Side-chain swaps in a minibinder against serine acetyltransferase

The target was bacterial serine acetyltransferase, an enzyme of cysteine biosynthesis. Its site lay mostly on loops, which offered hydrophobic side chains, polar groups and exposed backbone.

Target sequence: MMHRLYLLHIPFLPRFIMLVIRVVYGAFIPYQVRIGPGVNFSHCMGIVIAPGARLGSRVKIRQQVTIGSGHAVIGDDVEFGAGAKVIGSVRIGNRAKIGANAVVVHDIPDDATAVGVPARVVMIAGKRVSN

Starting binder, 84 residues: QSESFIFGAKGKRAYAFDENGRPSDEKISEEMLRELDRIAEKIDSFYAVAQKDENGELVYAYADKNGKGRYAYSFKDMVREALQ

Here is the predicted structure of the unmutated complex.
């Protein structure tokens, strides 16, 4: 249980903390998001995650990242560059790296690096791919 | 600056926000909001992004009614395809 900040039931402290988080950080992460342990919300300004989205362990999410589907499934050790966006019911494989400002609309395999708008896979397991 | 902005629709309400998650009605016209409300009536939850590609062209990425990620090169095409 690593995302308890949004599930605290202490009446006034949790509500005050959530207000401060929204004002200071500008993040919207509803409690229906399932987040694995060790997820890092570095520079969490502008983060939006749709309710029902599932994130694996040790996911690194930088500012302005959007996960825009409650059916999105994010694997373990995924890294999102700042401004990256996931749209639709995509599966992002373990250890994938999503480039800054990339817009993902298709599944990303394990160990892949995807960049661009719309995103395309440019490396898998450290080897450049051609498409 | 980025021309990116994010559209959302949930509970039959449409809204737009900038890359920092703050409301941004300046980037969404009343006509666009009406079209997003039409989407919201048929799709329980809708998220779309408008973002410039490497050529500077504005790309609209969205989920269709089956939840499949798609993209379009105009807002009108995005709405038409999202509702099909």

At the start, binder strand 3 laid Y47 against target G68 and V49 against target K85 and I87, while binder Q51 hydrogen-bonded to target K85 and the backbone of target N101. On binder strand 5, G67 hydrogen-bonded to target S89, and Y71 rested on target V105 and P118. All structures were predicted, and every binding outcome was computed from their interfaces rather than measured. Each design was made from, and compared with, the best one so far, the incumbent.

Design 1. Relative to the incumbent, G69→F gave a far poorer predicted binder. The strand 5 glycine had lain just within reach of target I87, G88, V105 and H106, and with phenylalanine no reliable pose emerged. There was probably no room for a ring so close to those loops.

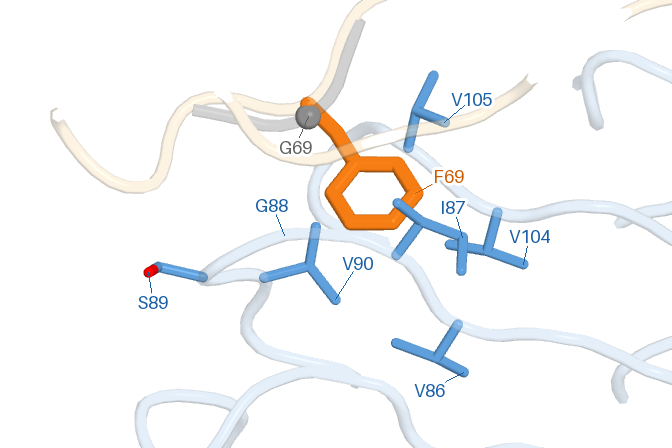
G69→F laid onto the earlier pose, with the old side chain gray, the new one orange, and target residues including I87, G88 and V105 blue. Dashes in these pictures mark polar contacts in a single prediction; some don't hold up in repeat predictions, and the text doesn't count them.

Design 2. For the G67→R variant, predicted binding was far weaker than the incumbent's. The glycine had used its backbone to hydrogen-bond with target S89, including that residue's main chain. The variant could not be placed with confidence. A long side chain may have prevented this close approach, or disfavored a backbone shape that glycine adopts easily.

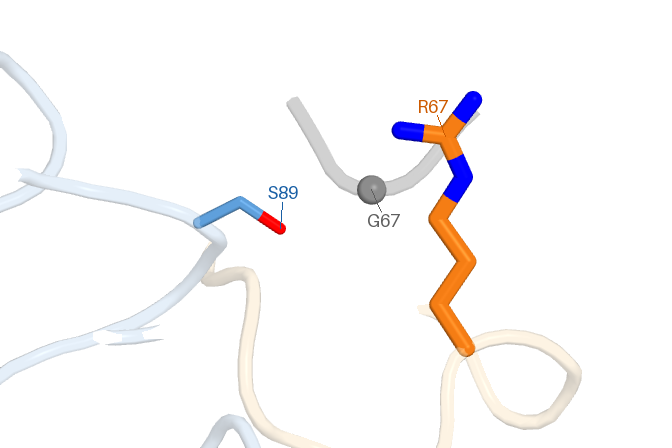
G67→R laid onto the earlier pose, beside target S89.

Design 3. The binder bearing V49→Y was predicted to underperform the incumbent by a wide margin. Valine, compact and well suited to a strand, had nestled against target K85 and I87. Tyrosine left the pose uncertain, suggesting that its ring was too large for this spot on strand 3.

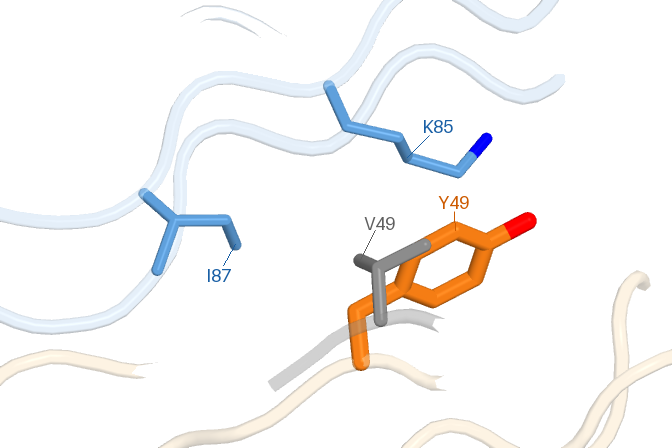
V49→Y with target K85 and I87.

Design 4. With Q51→N, the modelled complex was about as stable as before, and the swap was not kept. In a shifted pose, the shorter amide lost the hydrogen bond to target K85, but bonded to the backbone of target G83 and N101 and still lay against target V103 and V117. The new bond may have offset the lost one.

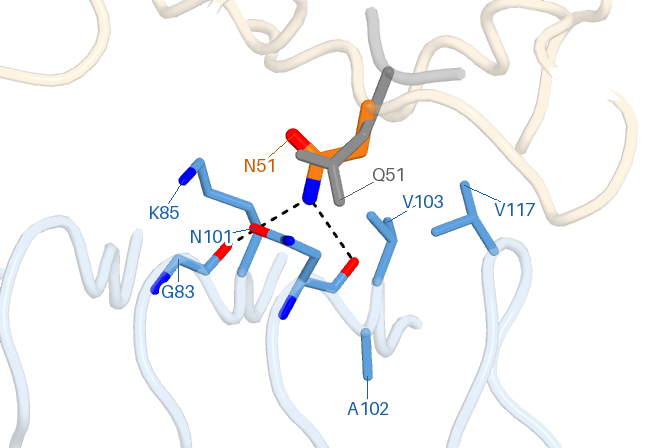
Q51→N with target G83, K85, N101, V103 and V117.

Design 5. Following E19→T/Q51→T/K52→V, the target was expected to be bound worse than by the incumbent. Binder loop residue E19 had leaned on target Q64, Q51 had supplied hydrogen bonds, and K52 had only grazed target V117. No dependable pose resulted. Threonine may have been too short to replace glutamine, but no single swap could be blamed.

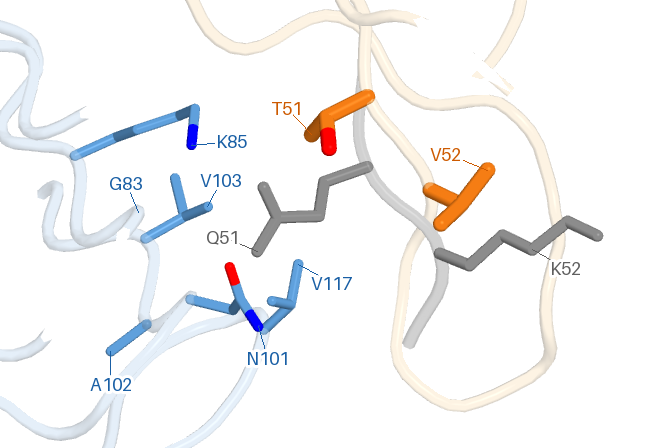
Q51→T/K52→V with target K85, N101, V103 and V117.

Design 6. F7→Y made a far better predicted binder than the incumbent and was carried forward. Neither ring, on strand 1, made steady contact with the target. The pose shifted, with binder Q51 gaining packing against target K85 and binder E19 leaving target Q64. The added hydroxyl presumably acted indirectly; the contacts did not explain so large a gain.

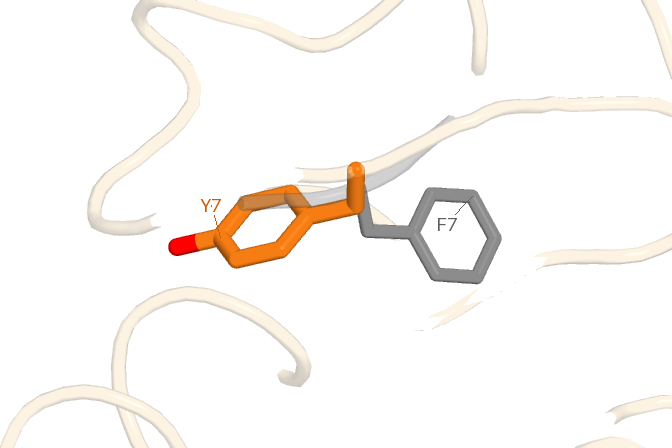
F7→Y, with no target residue near enough to draw.

Design 7. The Q51→I variant's computed binding was far weaker than the incumbent's. Isoleucine lost the hydrogen bonds to target K85 and N101 and only brushed target N101, V103 and V117. Binder V59 also left target P118, though binder Y15 gained a bond to the backbone of target G46. Since asparagine had been tolerated, the position seemed to need a polar group able to reach the target backbone.

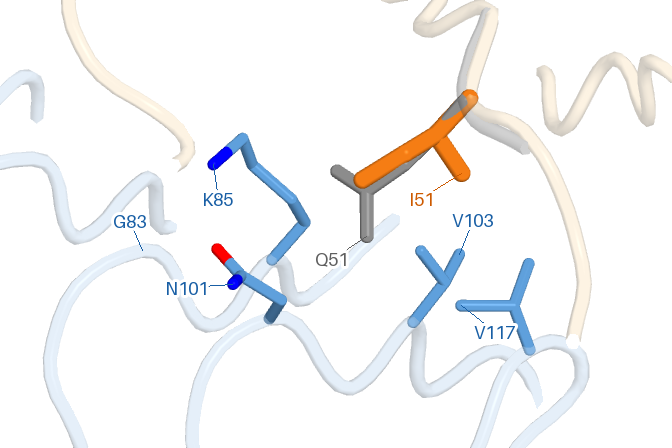
Q51→I with target K85, N101, V103 and V117.

Design 8. The binder bearing P23→G performed like the incumbent in the prediction and did not replace it. Both loop residues merely skimmed target Q64, and binder V59 lost its contact with target P118. Proline's rigidity apparently mattered little at this edge of the interface.

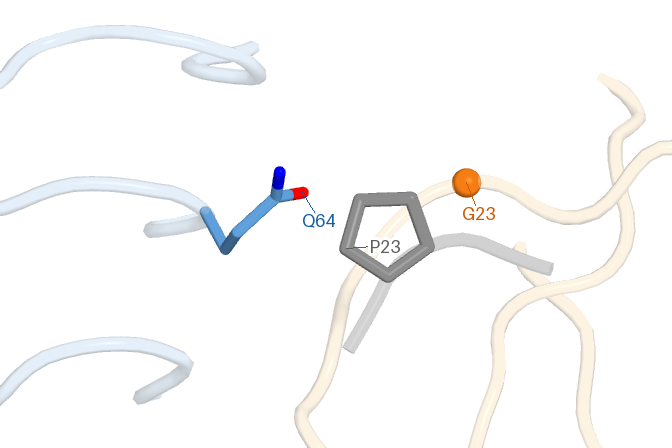
P23→G beside target Q64.

Design 9. Once the binder acquired Y15→E, the modelled complex was much less stable. The strand 2 tyrosine had lightly touched target V48, whereas glutamate found no steady partner. Binder I6 and Q51 stopped packing against target K85, although binder N20 gained a backbone bond to target G46. The ring may have helped support the binding face.

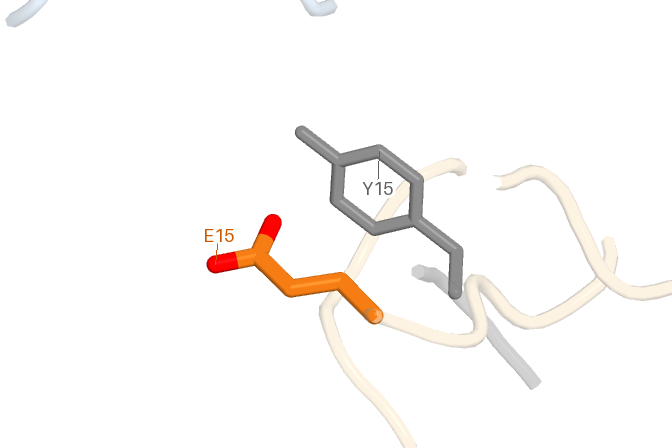
Y15→E, with the old binder laid onto the new pose and no target residue near enough to draw.

Design 10. Following Y47→E, the target was predicted to be bound better, and this design became the incumbent. Tyrosine had rested on target A50 and G68. Glutamate lay against target G68 and S69 and hydrogen-bonded to both the backbone and side chain of that serine, so a carboxylate seemed a better match for the loop's donors. Binder Y71 gained target H106, while binder Q51 and A61 lost packing against target K85 and I87, respectively.

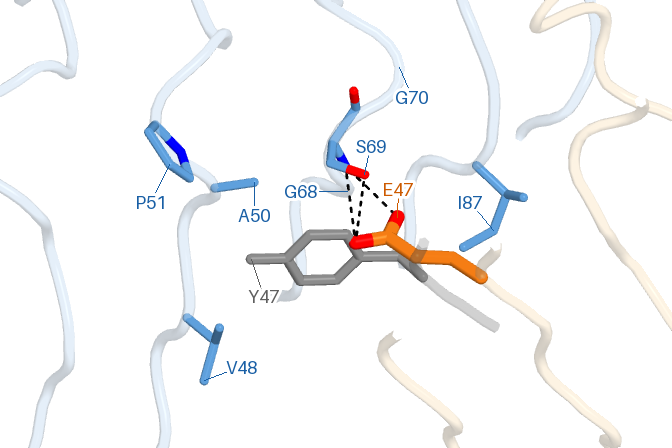
Y47→E with target A50, G68, S69 and I87.

Design 11. Relative to the incumbent, A63→V produced a far poorer predicted binder. The strand 4 alanine had grazed target I87 and G88, and valine grazed only the former. Its extra bulk may have hindered close seating, but the small change in contacts did not account for the drop.

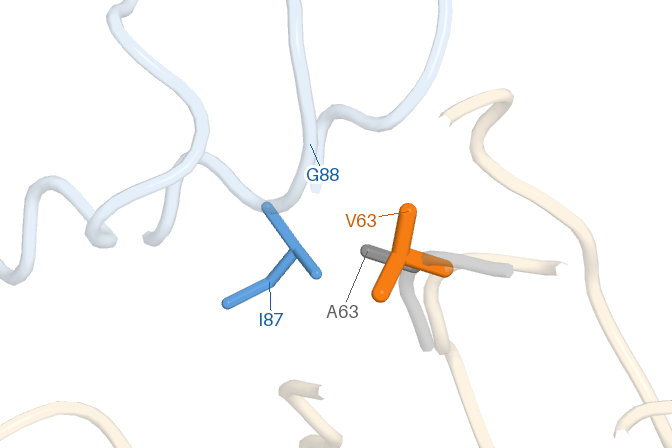
A63→V with target I87 and G88.

Design 12. For S45→T, modelled binding was much weaker than the incumbent's. Either loop residue made only glancing contact with target S69, yet the pose shifted and binder F17 came off target K85. Threonine kept the hydroxyl, so its branching methyl may have disturbed the binder's loop.

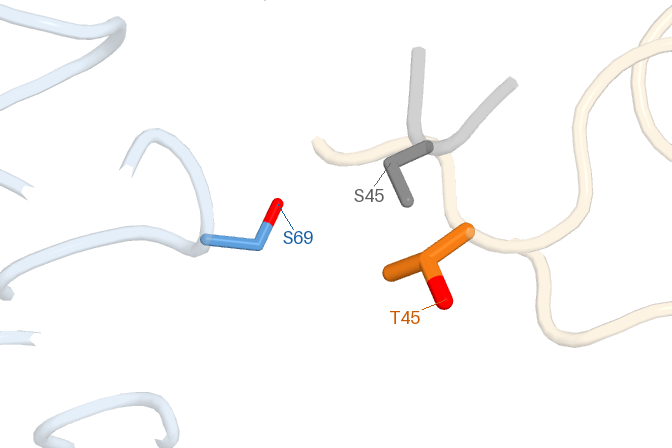
S45→T beside target S69.

Design 13. The binder bearing G8→S was computed to fall far short of the incumbent. Neither residue, on strand 1, held a steady target contact, but packing was lost between binder Q51, V59 and Y71 and target V117, P118 and H106, respectively. A side chain here perhaps distorted the binder's own sheet.

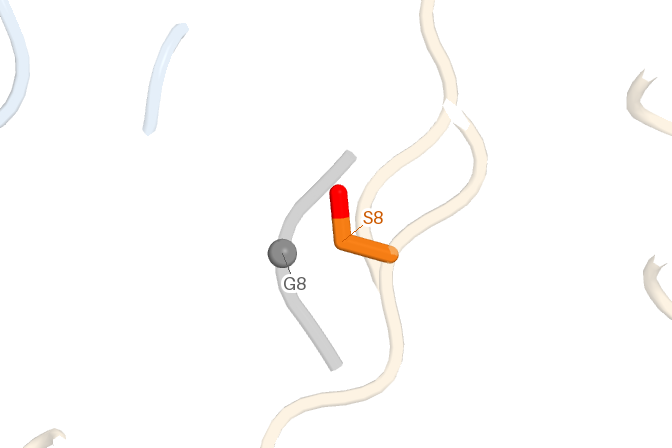
G8→S, with no target residue near enough to draw.

Design 14. With V49→I/Q51→R/K52→R, the complex was predicted to be far less stable. Binder positions 49 and 52 kept their contacts. R51 bonded to the backbone of target G83 and N101, but put a positive charge beside target K85, where glutamine had made a hydrogen bond. Binder F17 also lost that lysine. Repulsion was a plausible cause, though the swaps were not tested separately.

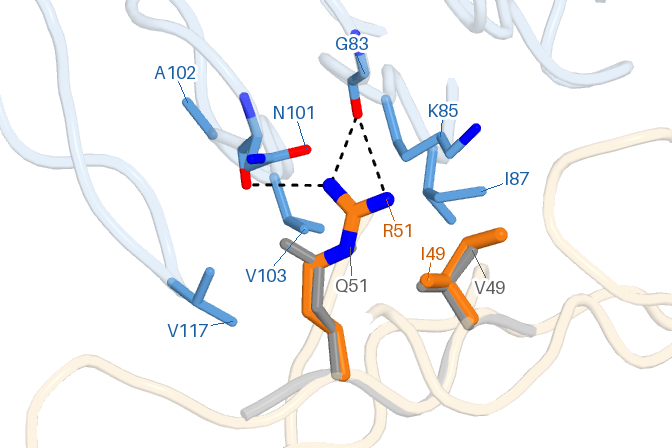
V49→I/Q51→R with target K85, I87, N101 and V117.

Design 15. Following Q51→S/K68→Y/G69→Q, the target was expected to be bound far worse than by the incumbent. No trustworthy pose remained. Serine may have fallen short of glutamine's hydrogen-bond partners, and binder K68 had only skimmed target S89. Enlarging binder G69 echoed design 1, but the blame could not be apportioned.

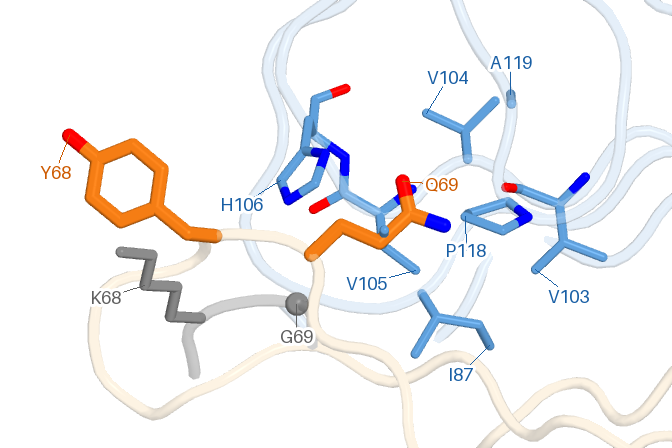
K68→Y/G69→Q laid onto the earlier pose, with target I87, V105, H106 and P118.

Design 16. S4→N/I43→L/D53→N made a better predicted binder than the incumbent, and all three swaps were kept. Binder positions 4, in a loop, and 43, in the helix, had no steady target contact before or after. On strand 3, N53 retained aspartate's packing against target V117 and added a hydrogen bond to its backbone. An amide can donate a bond where a carboxylate cannot, which may explain the gain, although no variant isolated it.

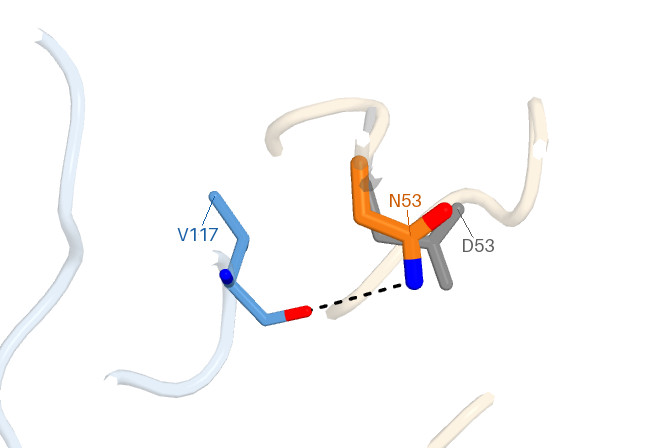
D53→N beside target V117.

Design 17. The G21→L variant's predicted binding was far weaker than the incumbent's. The loop glycine had brushed target Q64, and leucine made no lasting contact. The pose shifted, binder F17 left target K85, and binder N53 lost its bond to target V117. The loop may have depended on glycine's conformational freedom.

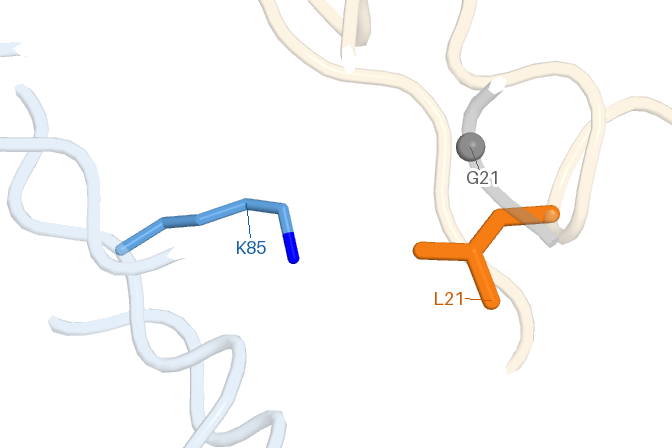
G21→L with target K85, the old binder laid onto the new pose.

Design 16 was the best overall. It carried S4→N/F7→Y/I43→L/Y47→E/D53→N and was predicted to bind far better than the start, with a confidently modelled interface.

Final binder: QSENFIYGAKGKRAYAFDENGRPSDEKISEEMLRELDRIAEKLDSFEAVAQKNENGELVYAYADKNGKGRYAYSFKDMVREALQ

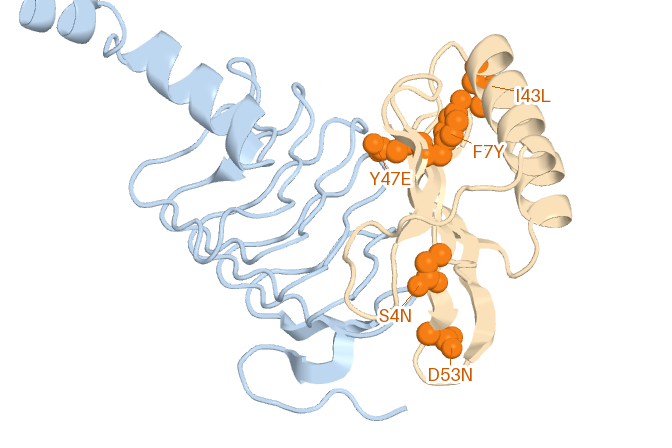
The final complex, with the target pale blue, the binder pale orange and side chains that differ from the start as orange spheres.

The predictions favored a binder sheet seated close against the target's loops, with polar side chains reaching their backbone: glutamate at binder position 47 for target S69, an amide at 51 for target N101 and, less certainly, asparagine at 53 for target V117. Compact V49 on the binder covered target K85 and I87, while binder G67 bonded through its backbone to target S89. Around these, binder F17 lay on target K85, V59 on target V117 and P118, Y71 on target H106 and P118, and R13 on target V48, and binder E54 formed a salt bridge with target R120; none of these surrounding positions was varied.

The predictions also favored tyrosine at binder positions 7 and 15, despite little or no direct contact. They disfavored replacing binder glycines 8, 21, 67 and 69, adding bulk at 45 or 63, and placing a ring at 49 or a hydrophobic side chain at 51. A positive charge beside target K85 was probably also best avoided.